A proline stands at the start of a short helix in the DUF7344 domain-containing protein from Halomarina, with acidic side chains close beside it. It marks one end of the site for this 93-residue minibinder, which also covers a glycine-rich loop and a second helix running from aspartates to leucines. All structures and binding effects described here are computed, not measured.

Target sequence: MVTSQQVSTGEAEGAAFELMANRRRRHVLSYLRGVTGVVSVDDLASQVIARELLEGGPVDPDSVEATLRHVHLPKLDAAGLIEFDDERSEVVPTRVERVNDPFDPATFEETSA

Starting binder: GSEEEERIRRRQIKRIIRVFKAFLNSKDEDVEFNREQLKNMLKLLESIKDFTKHPKAFSIFKAILENLIKSPGEVPKSELKSAIKEFLSALKK

Predicted starting complex, target first:
């Protein structure tokens, strides 16, 4: 009576979904697509805070600054979408215009055929 | 000490200036603001620990936000932009 019907979510789909699921990471990428050159982390944080004001919900500037520096920018750097220089508190966009970064299509194959 | 308090105040004022400038430059011109969003903006304004260098500028902008929060209906961004521009101008004096 053991069943393996529990369809595991595709791990590539889950990883791609997790990277893009965070609202603040999406705001960062959206802003960086419209800029050239180096952006300071302070300016980037201010853009995210302003976007959160526009979209509603609670706004916590200290949380935005902390999570950007310690969570989101490191993740985007590791994914190759930006270069994050923590010592200078600067960001350089590298592949922010990449439309399809994760292996999204490879994990959405229907097996019922 | 008072030097540390002044450094914190300057950092917080610089942050609010950057945020409101980013808000003014955003492309979302047809946005209307509800009471919760106005309360969030007021909370952001109140995050500055010490208003003593610009007491009139803060008092005026705070009063505008409080009156808008009390009023029924949503507020167009254009109305907020005018108030924000006056506030930022007063901070630079």
């Amino acid at each position: 009576m053991v069943t393996s019907q529990q369809v595991s979510t595709g791990e590539a789909e889950g990883a791609a979904f997790e990277l893009m699921a965070n609202r603040r990471r999406r705001h960062v990428l959206s802003y960086l697509r419209g800029v050239t050159g180096v952006v300071s982390v302070d300016d980037l944080a201010s853009q995210v805070i302003a976007r959160e004001l526009l979209e509603g919900g609670p706004v916590d500037p200290d949380s935005v600054e902390a999570t950007l520096r310690h969570v989101h920018l490191p993740k985007l750097d590791a994914a190759g979408l930006i270069e994050f220089d923590d010592e200078r508190s600067e960001v350089v966009p590298t592949r922010v215009e990449r439309v399809n970064d994760p292996f999204d299509p490879a994990t959405f194959e229907e097996t019922s055929a | 000490g008072s030097e540390e308090e002044e450094r914190i105040r300057r950092r917080q004022i610089k942050r609010i200036i950057r945020v409101f400038k980013a808000f003014l430059n955003s492309k979302d011109e047809d946005v209307e603001f509800n009471r919760e969003q106005l309360k969030n903006m007021l909370k952001l304004l109140e995050s500055i620990k010490d208003f003593t260098k610009h007491p009139k500028a803060f008092s005026i902008f705070k009063a505008i936000l409080e009156n808008l929060i009390k009023s029924p209906g949503e507020v167009p961004k254009s109305e907020l932009k005018s108030a924000i521009k006056e506030f930022l101008s007063a901070l630079k004096k």

The binder starts with its first helix across the site and its second helix near the loop. Each design is compared with the parent sequence, meaning the best one so far.

## Design 1: position 22

A to G at position 22 is predicted to weaken binding greatly. In the parent sequence, A22 rests against target Q47, whereas the variant has no reliable pose. Glycine removes a methyl group and makes a helix more flexible, and either could account for the loss.

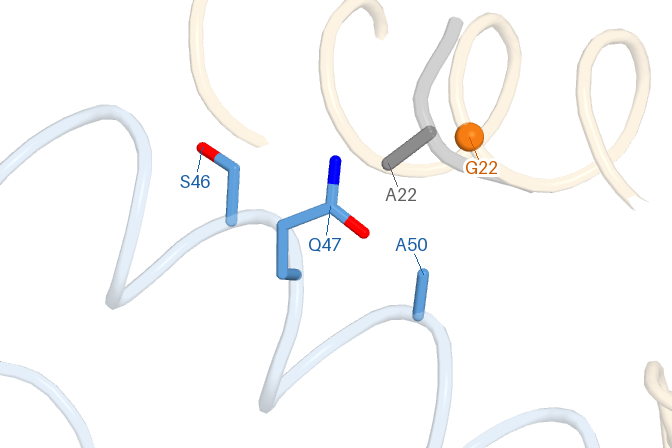
A to G at position 22, overlaid on the parent pose near target S46, Q47 and A50, with the old side chain gray, the new one orange and target residues blue. These views use one predicted model apiece and draw its polar contacts as dashes; the text counts only contacts that most of the models share.

## Design 2: positions 15, 18, 22 and 28

It seems that the variant with R to K at position 15, R to I at 18, A to G at 22 and D to P at 28 binds less strongly than the parent sequence in the model. The old residues include three that form salt bridges: R15 with target D62 and E65, R18 with target D43, and D28 with target R51. No dependable pose emerges, so the contacts cannot explain why the drop is smaller than with G22 alone.

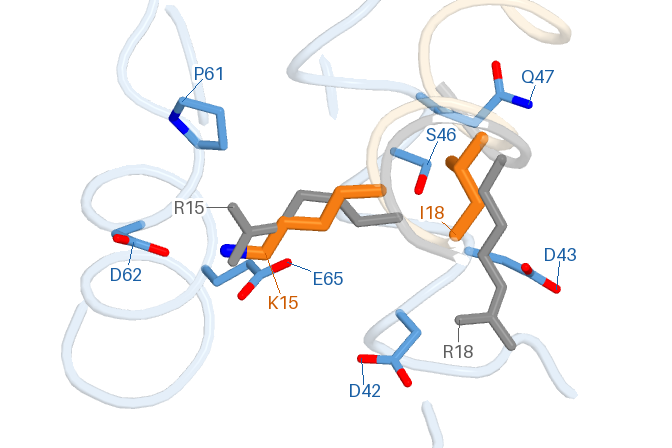
R to K at position 15 and R to I at 18, overlaid on the parent pose near target D42, D43, P61, D62 and E65.

## Design 3: positions 6 and 59

With E to K at position 6 and S to Q at 59 in place, the binder is predicted to roughly match the parent sequence, which is kept. Neither position holds a steady contact before or after. Binder L44 picks up target L53, to no evident benefit.

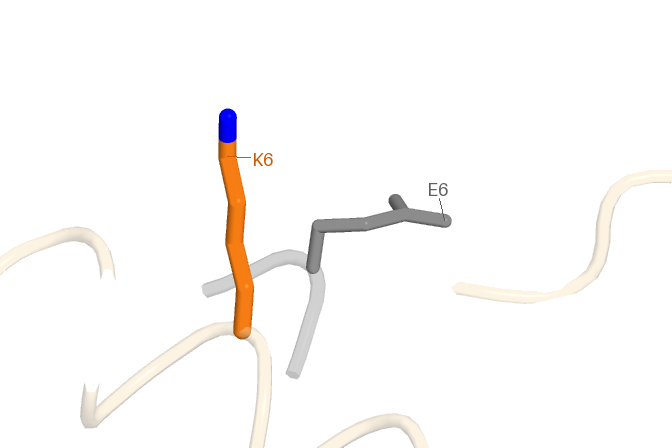
E to K at position 6, with the old binder overlaid on the new pose and no target residue close enough to draw.

## Design 4: positions 15 and 82

My guess from the prediction is that R to K at position 15 with S to E at 82 weakens binding sharply. The variant's placement is uncertain. Binder S82 lies outside the interface, while R15 lies against target P61 and bridges to D62 and E65. That makes the lysine the likelier cause, though the pair is not separated here.

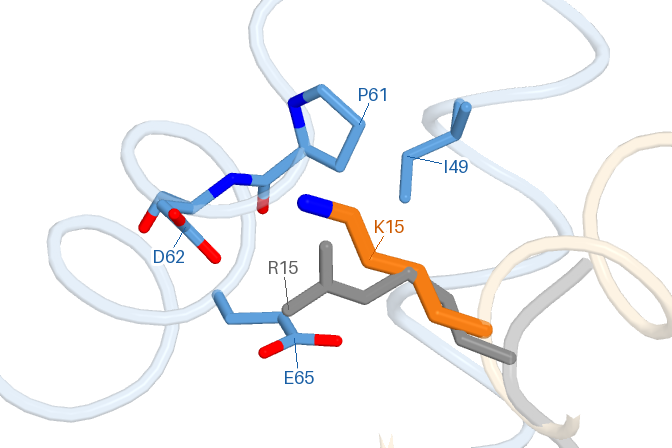
R to K at position 15, overlaid on the parent pose near target I49, P61, D62 and E65.

## Design 5: positions 21, 23, 26 and 85

For K to Q at position 21, F to I at 23, S to N at 26 and K to L at 85, predicted binding is improved, and this becomes the parent sequence. Binder F23 leaned on target L54; the smaller I23 meets A50 instead. N26 settles against target L54, which S26 only grazed. Binder Q37 trades packing on target G56 for L54, and N40 gains L53. Positions 21 and 85 stay out of contact. A closer fit around the leucines may explain the gain, but no single substitution can be credited.

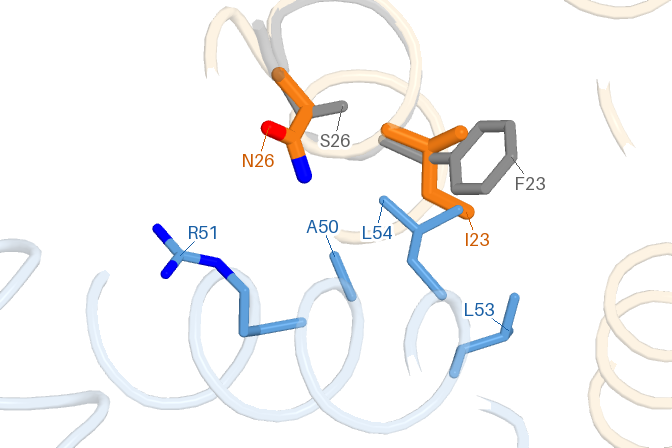
F to I at position 23 and S to N at 26, with target A50, R51, L53 and L54.

## Design 6: positions 15 and 19

The variant with R to K at position 15 and V to I at 19 appears, by computation, to bind far less strongly than the parent sequence. K15 keeps the salt bridge to target E65 but loses D62 and P61. I19 touches target S46, I49 and A50 just as valine did, while binder R18 loses S46. The lysine's lost contacts offer an explanation, although crowding by isoleucine may contribute.

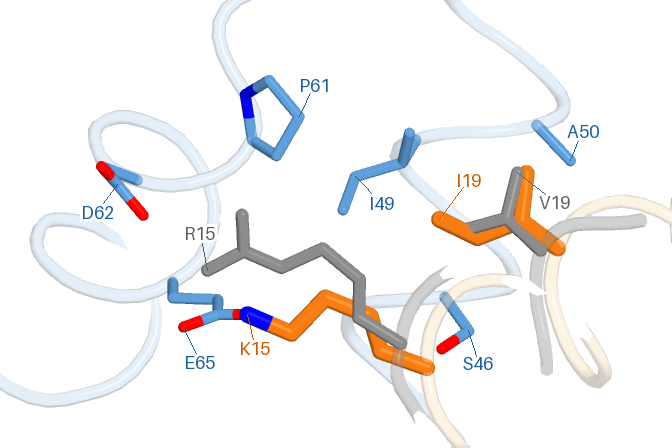
R to K at position 15 and V to I at 19, with target S46, I49, A50, P61, D62 and E65.

## Design 7: positions 11, 15, 18 and 22

With R to F at position 11, R to A at 15, R to Q at 18 and A to E at 22, the binder is expected to underperform the parent sequence badly. No trustworthy pose is found. The three arginines paired with target D43, D62 and E65, so removing them and adding a glutamate probably spoils the charge match with this acidic surface.

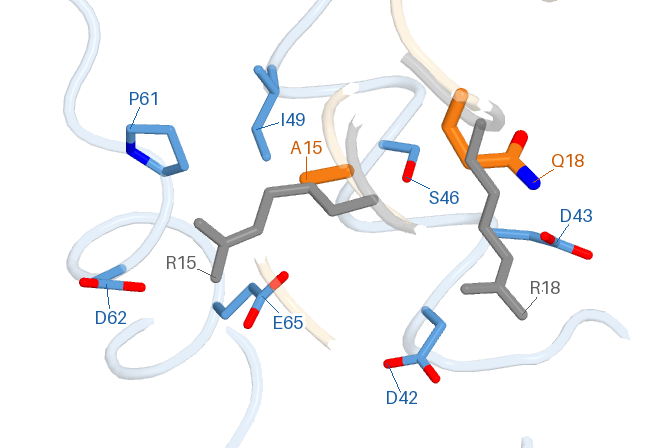
R to A at position 15 and R to Q at 18, overlaid on the parent pose near target D42, D43, P61, D62 and E65.

## Design 8: positions 22, 40, 41 and 44

A to R at position 22, N to M at 40, M to F at 41 and L to Q at 44 together bring a large predicted weakening. In the parent sequence, N40 hydrogen-bonds to the backbone of target L53 and G56, M41 touches L53, and L44 covers P61. Methionine cannot replace those bonds, glutamine is more polar than leucine, and arginine may crowd target Q47. Without a settled pose, these remain possibilities.

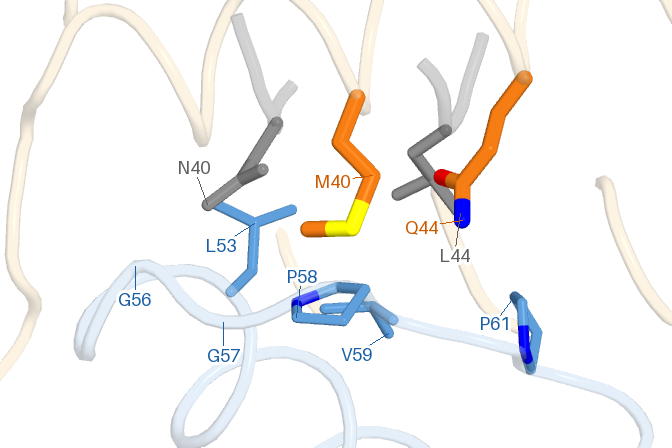
N to M at position 40 and L to Q at 44, overlaid on the parent pose near target L53, G56, G57 and P61.

## Design 9: positions 18, 28, 33 and 36

For R to F at position 18, D to L at 28, F to M at 33 and E to H at 36, predicted binding is essentially unchanged, and the parent sequence stays. F18 gives up the salt bridge to target D43 and only brushes D43 and S46. L28 gains target L54 as M33 largely withdraws from it. H36 leaves target G56, which binder Q37 takes up, and binder L44 loses P61. Gains may offset losses, but the bridge from R18 looks dispensable in this combination.

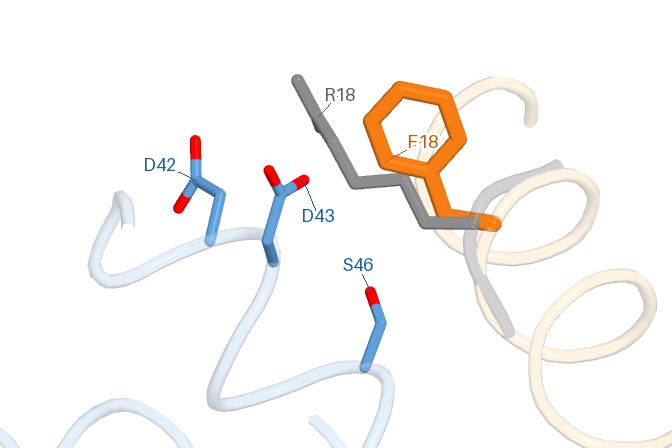
R to F at position 18, with target D42, D43 and S46.

## Design 10: position 19

The V to M variant at position 19 seems to bind much less strongly than the parent sequence in the prediction. V19 nestles among target S46, I49 and A50, and with methionine the pose becomes unreliable. The longer side chain probably does not fit this shallow space between the helices.

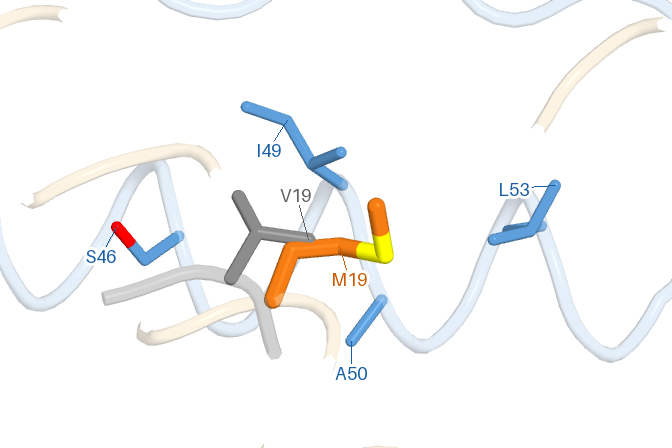
V to M at position 19, with target S46, I49, A50 and L53.

## Design 11: position 36

With E to Q at position 36 in place, the binder is predicted to outperform the parent sequence and replaces it. Both side chains lie against target G56, so the contacts do not explain the gain. Removing a negative charge near an acidic target may help. Histidine also removed that charge in design 9, but it lost the G56 contact and came with other substitutions.

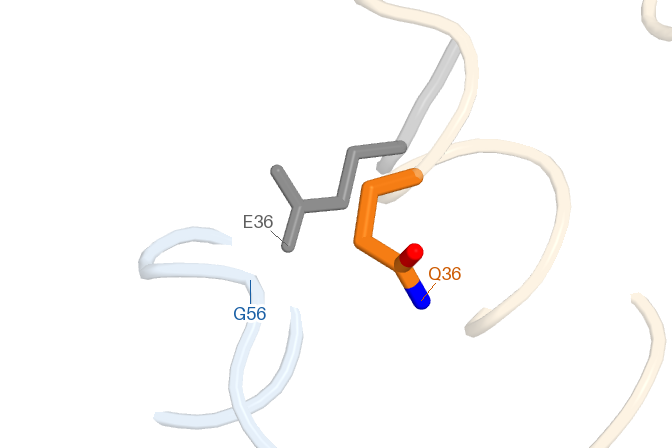
E to Q at position 36, with target G56.

## Design 12: positions 27 and 73

My reading of the model is that K to A at position 27 with G to N at 73 strengthens binding, and both are carried forward. A27 reaches target L54, where lysine made no steady contact. Binder N26 moves off L54 and hydrogen-bonds to target Q47 and R51, while V19 loses A50. Position 73 remains outside the interface. The rearrangement around A27 is a plausible cause, though neither substitution is tested alone.

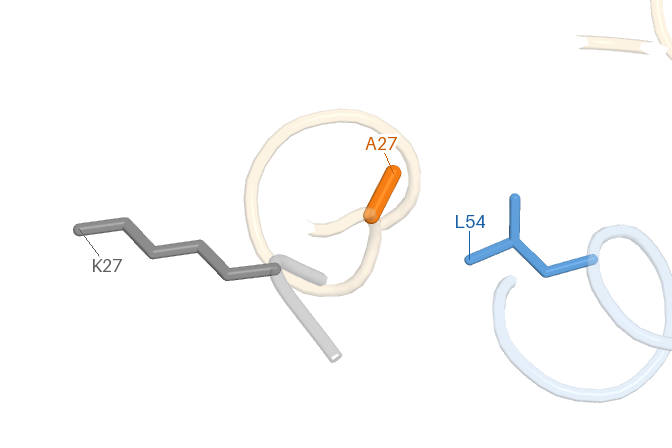
K to A at position 27 beside target L54, with the old binder overlaid on the new pose.

## Design 13: position 15

For R to K at position 15 alone, predicted binding is weakened. Lysine again holds target E65 but loses D62 and P61, and binder Q37 stops packing against L54. Positive charge alone appears insufficient. Arginine's broad, flat guanidinium group can likely span both carboxylates while the side chain lies along the proline.

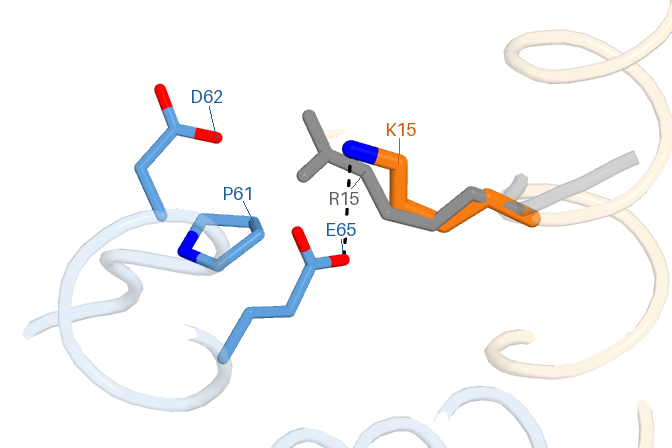
R to K at position 15, with target P61, D62 and E65.

## Design 14: position 82

The S to P variant at position 82 is computed to bind about as strongly as the parent sequence, and it is not retained. Neither residue has a steady target contact. Proline can disrupt a helix, but any such effect in the binder's fourth helix does not show in this outcome.

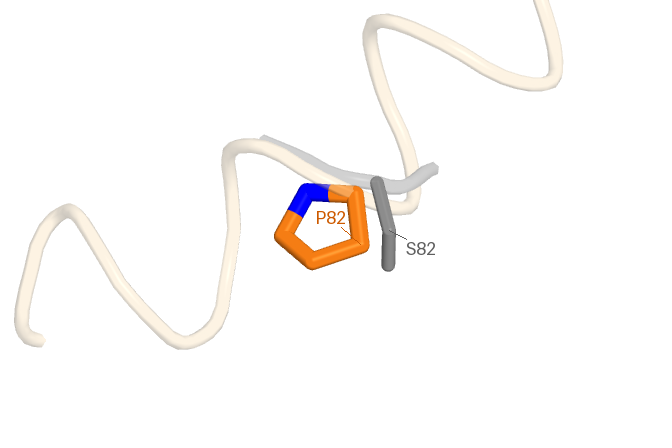
S to P at position 82, with no target residue close enough to draw.

## Design 15: positions 14 and 40

With K to R at position 14 and N to Q at 40, the binder is expected to roughly match the parent sequence, which stands. Position 14 stays out of contact. Q40 keeps target L53, shifts its packing from V59 to P58, and moves its backbone hydrogen bond from G57 to V59. Binder Q37 trades packing on target L54 for a bond to the L53 backbone. The loop seems to accommodate either amide.

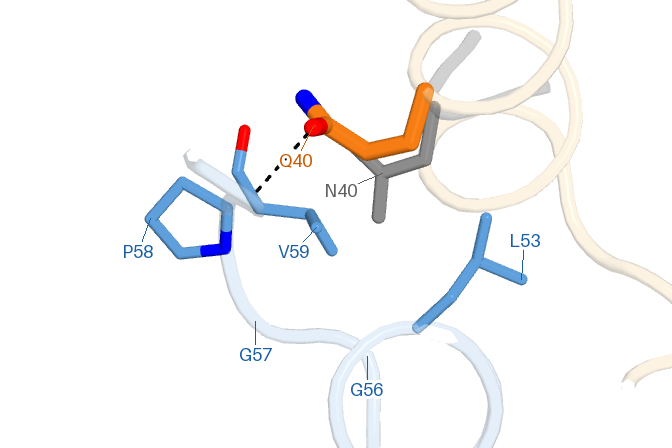
N to Q at position 40, with target L53, G56, G57, P58 and V59.

## Design 16: positions 15, 22, 27 and 33

I infer from the prediction that R to A at position 15, A to V at 22, A to G at 27 and F to H at 33 weaken binding severely. The pose shifts: A15 meets target S46 and I49 instead of P61, D62 and E65, and V22 moves from Q47 to L54. G27 and H33 lose L54, V19 loses S46 and I49, and R18 loses D42. Binder R7 finds target D42 and E65 but comes near the like-charged R69. Changing both ends of the interface probably lets the binder slide.

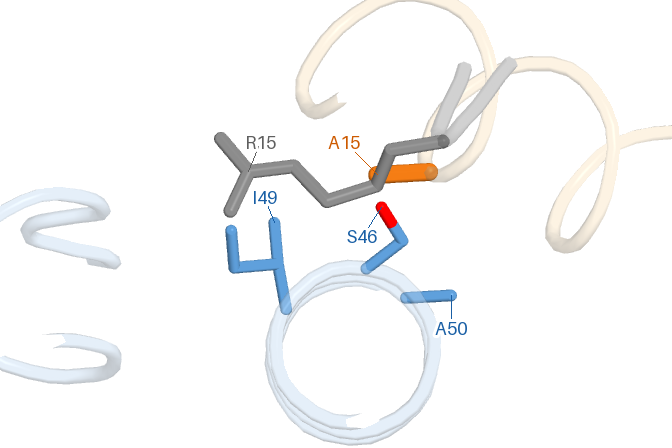
R to A at position 15 near target S46, I49 and A50, with the old binder overlaid on the new pose.

## Design 17: positions 1, 26, 32 and 40

For G to S at position 1, N to S at 26, E to L at 32 and N to Q at 40, predicted binding is weakened. S26 loses the hydrogen bonds to target Q47 and R51 and only skims A50 and L54. Q40 again bonds to the target V59 backbone, and binder Q37 loses its packing on L54. Positions 1 and 32 make no steady contact. Since Q40 was tolerated in design 15, serine is the main suspect, though it is not isolated.

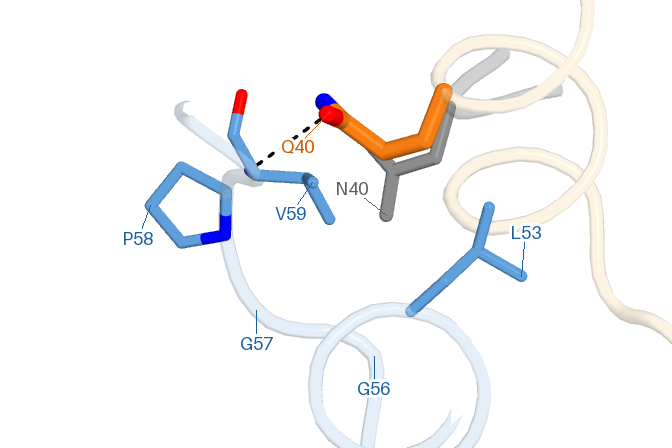
N to Q at position 40, shown with target L53, G56, G57, P58 and V59.

## The overall best design

Design 12 is the best, with predicted binding far better than the start and a confidently modelled interface. It carries Q21, I23, N26 and L85 from design 5, Q36 from design 11, and its own A27 and N73.

Final binder: GSEEEERIRRRQIKRIIRVFQAILNNADEDVEFNRQQLKNMLKLLESIKDFTKHPKAFSIFKAILENLIKSPNEVPKSELKSAILEFLSALKK

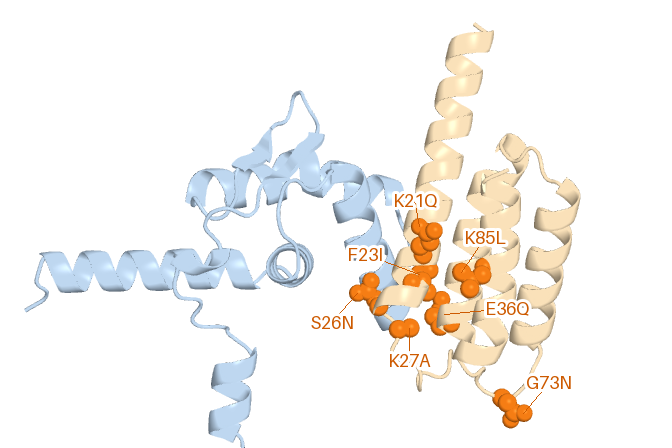
The whole final complex, with the target pale blue, the binder pale orange and side chains that differ from the start as orange spheres.

## What this target wants

At the acidic end, the predictions favor arginine at binder position 15, against target P61, D62 and E65. Binder R18 pairs with target D43 but appears more replaceable. In the middle, they favor compact side chains: V19 against target S46 and I49, and A22 against Q47.

Around target L53 and L54, the favored designs offer nonpolar surface from binder I23, A27, F33 and M41, while L44 covers target V59 and P61. Neutral amides supply much of the rest. Binder N26 bonds to target Q47 and R51, Q36 lies against G56, and Q37 and N40 bond to backbone in and beside the loop, with glutamine also tolerated at 40. Much of this evidence comes from grouped substitutions.

Single substitutions give the clearest guidance on what to avoid: the predictions disfavor lysine at 15, methionine at 19 and glycine at 22, and they prefer glutamine to glutamate at 36.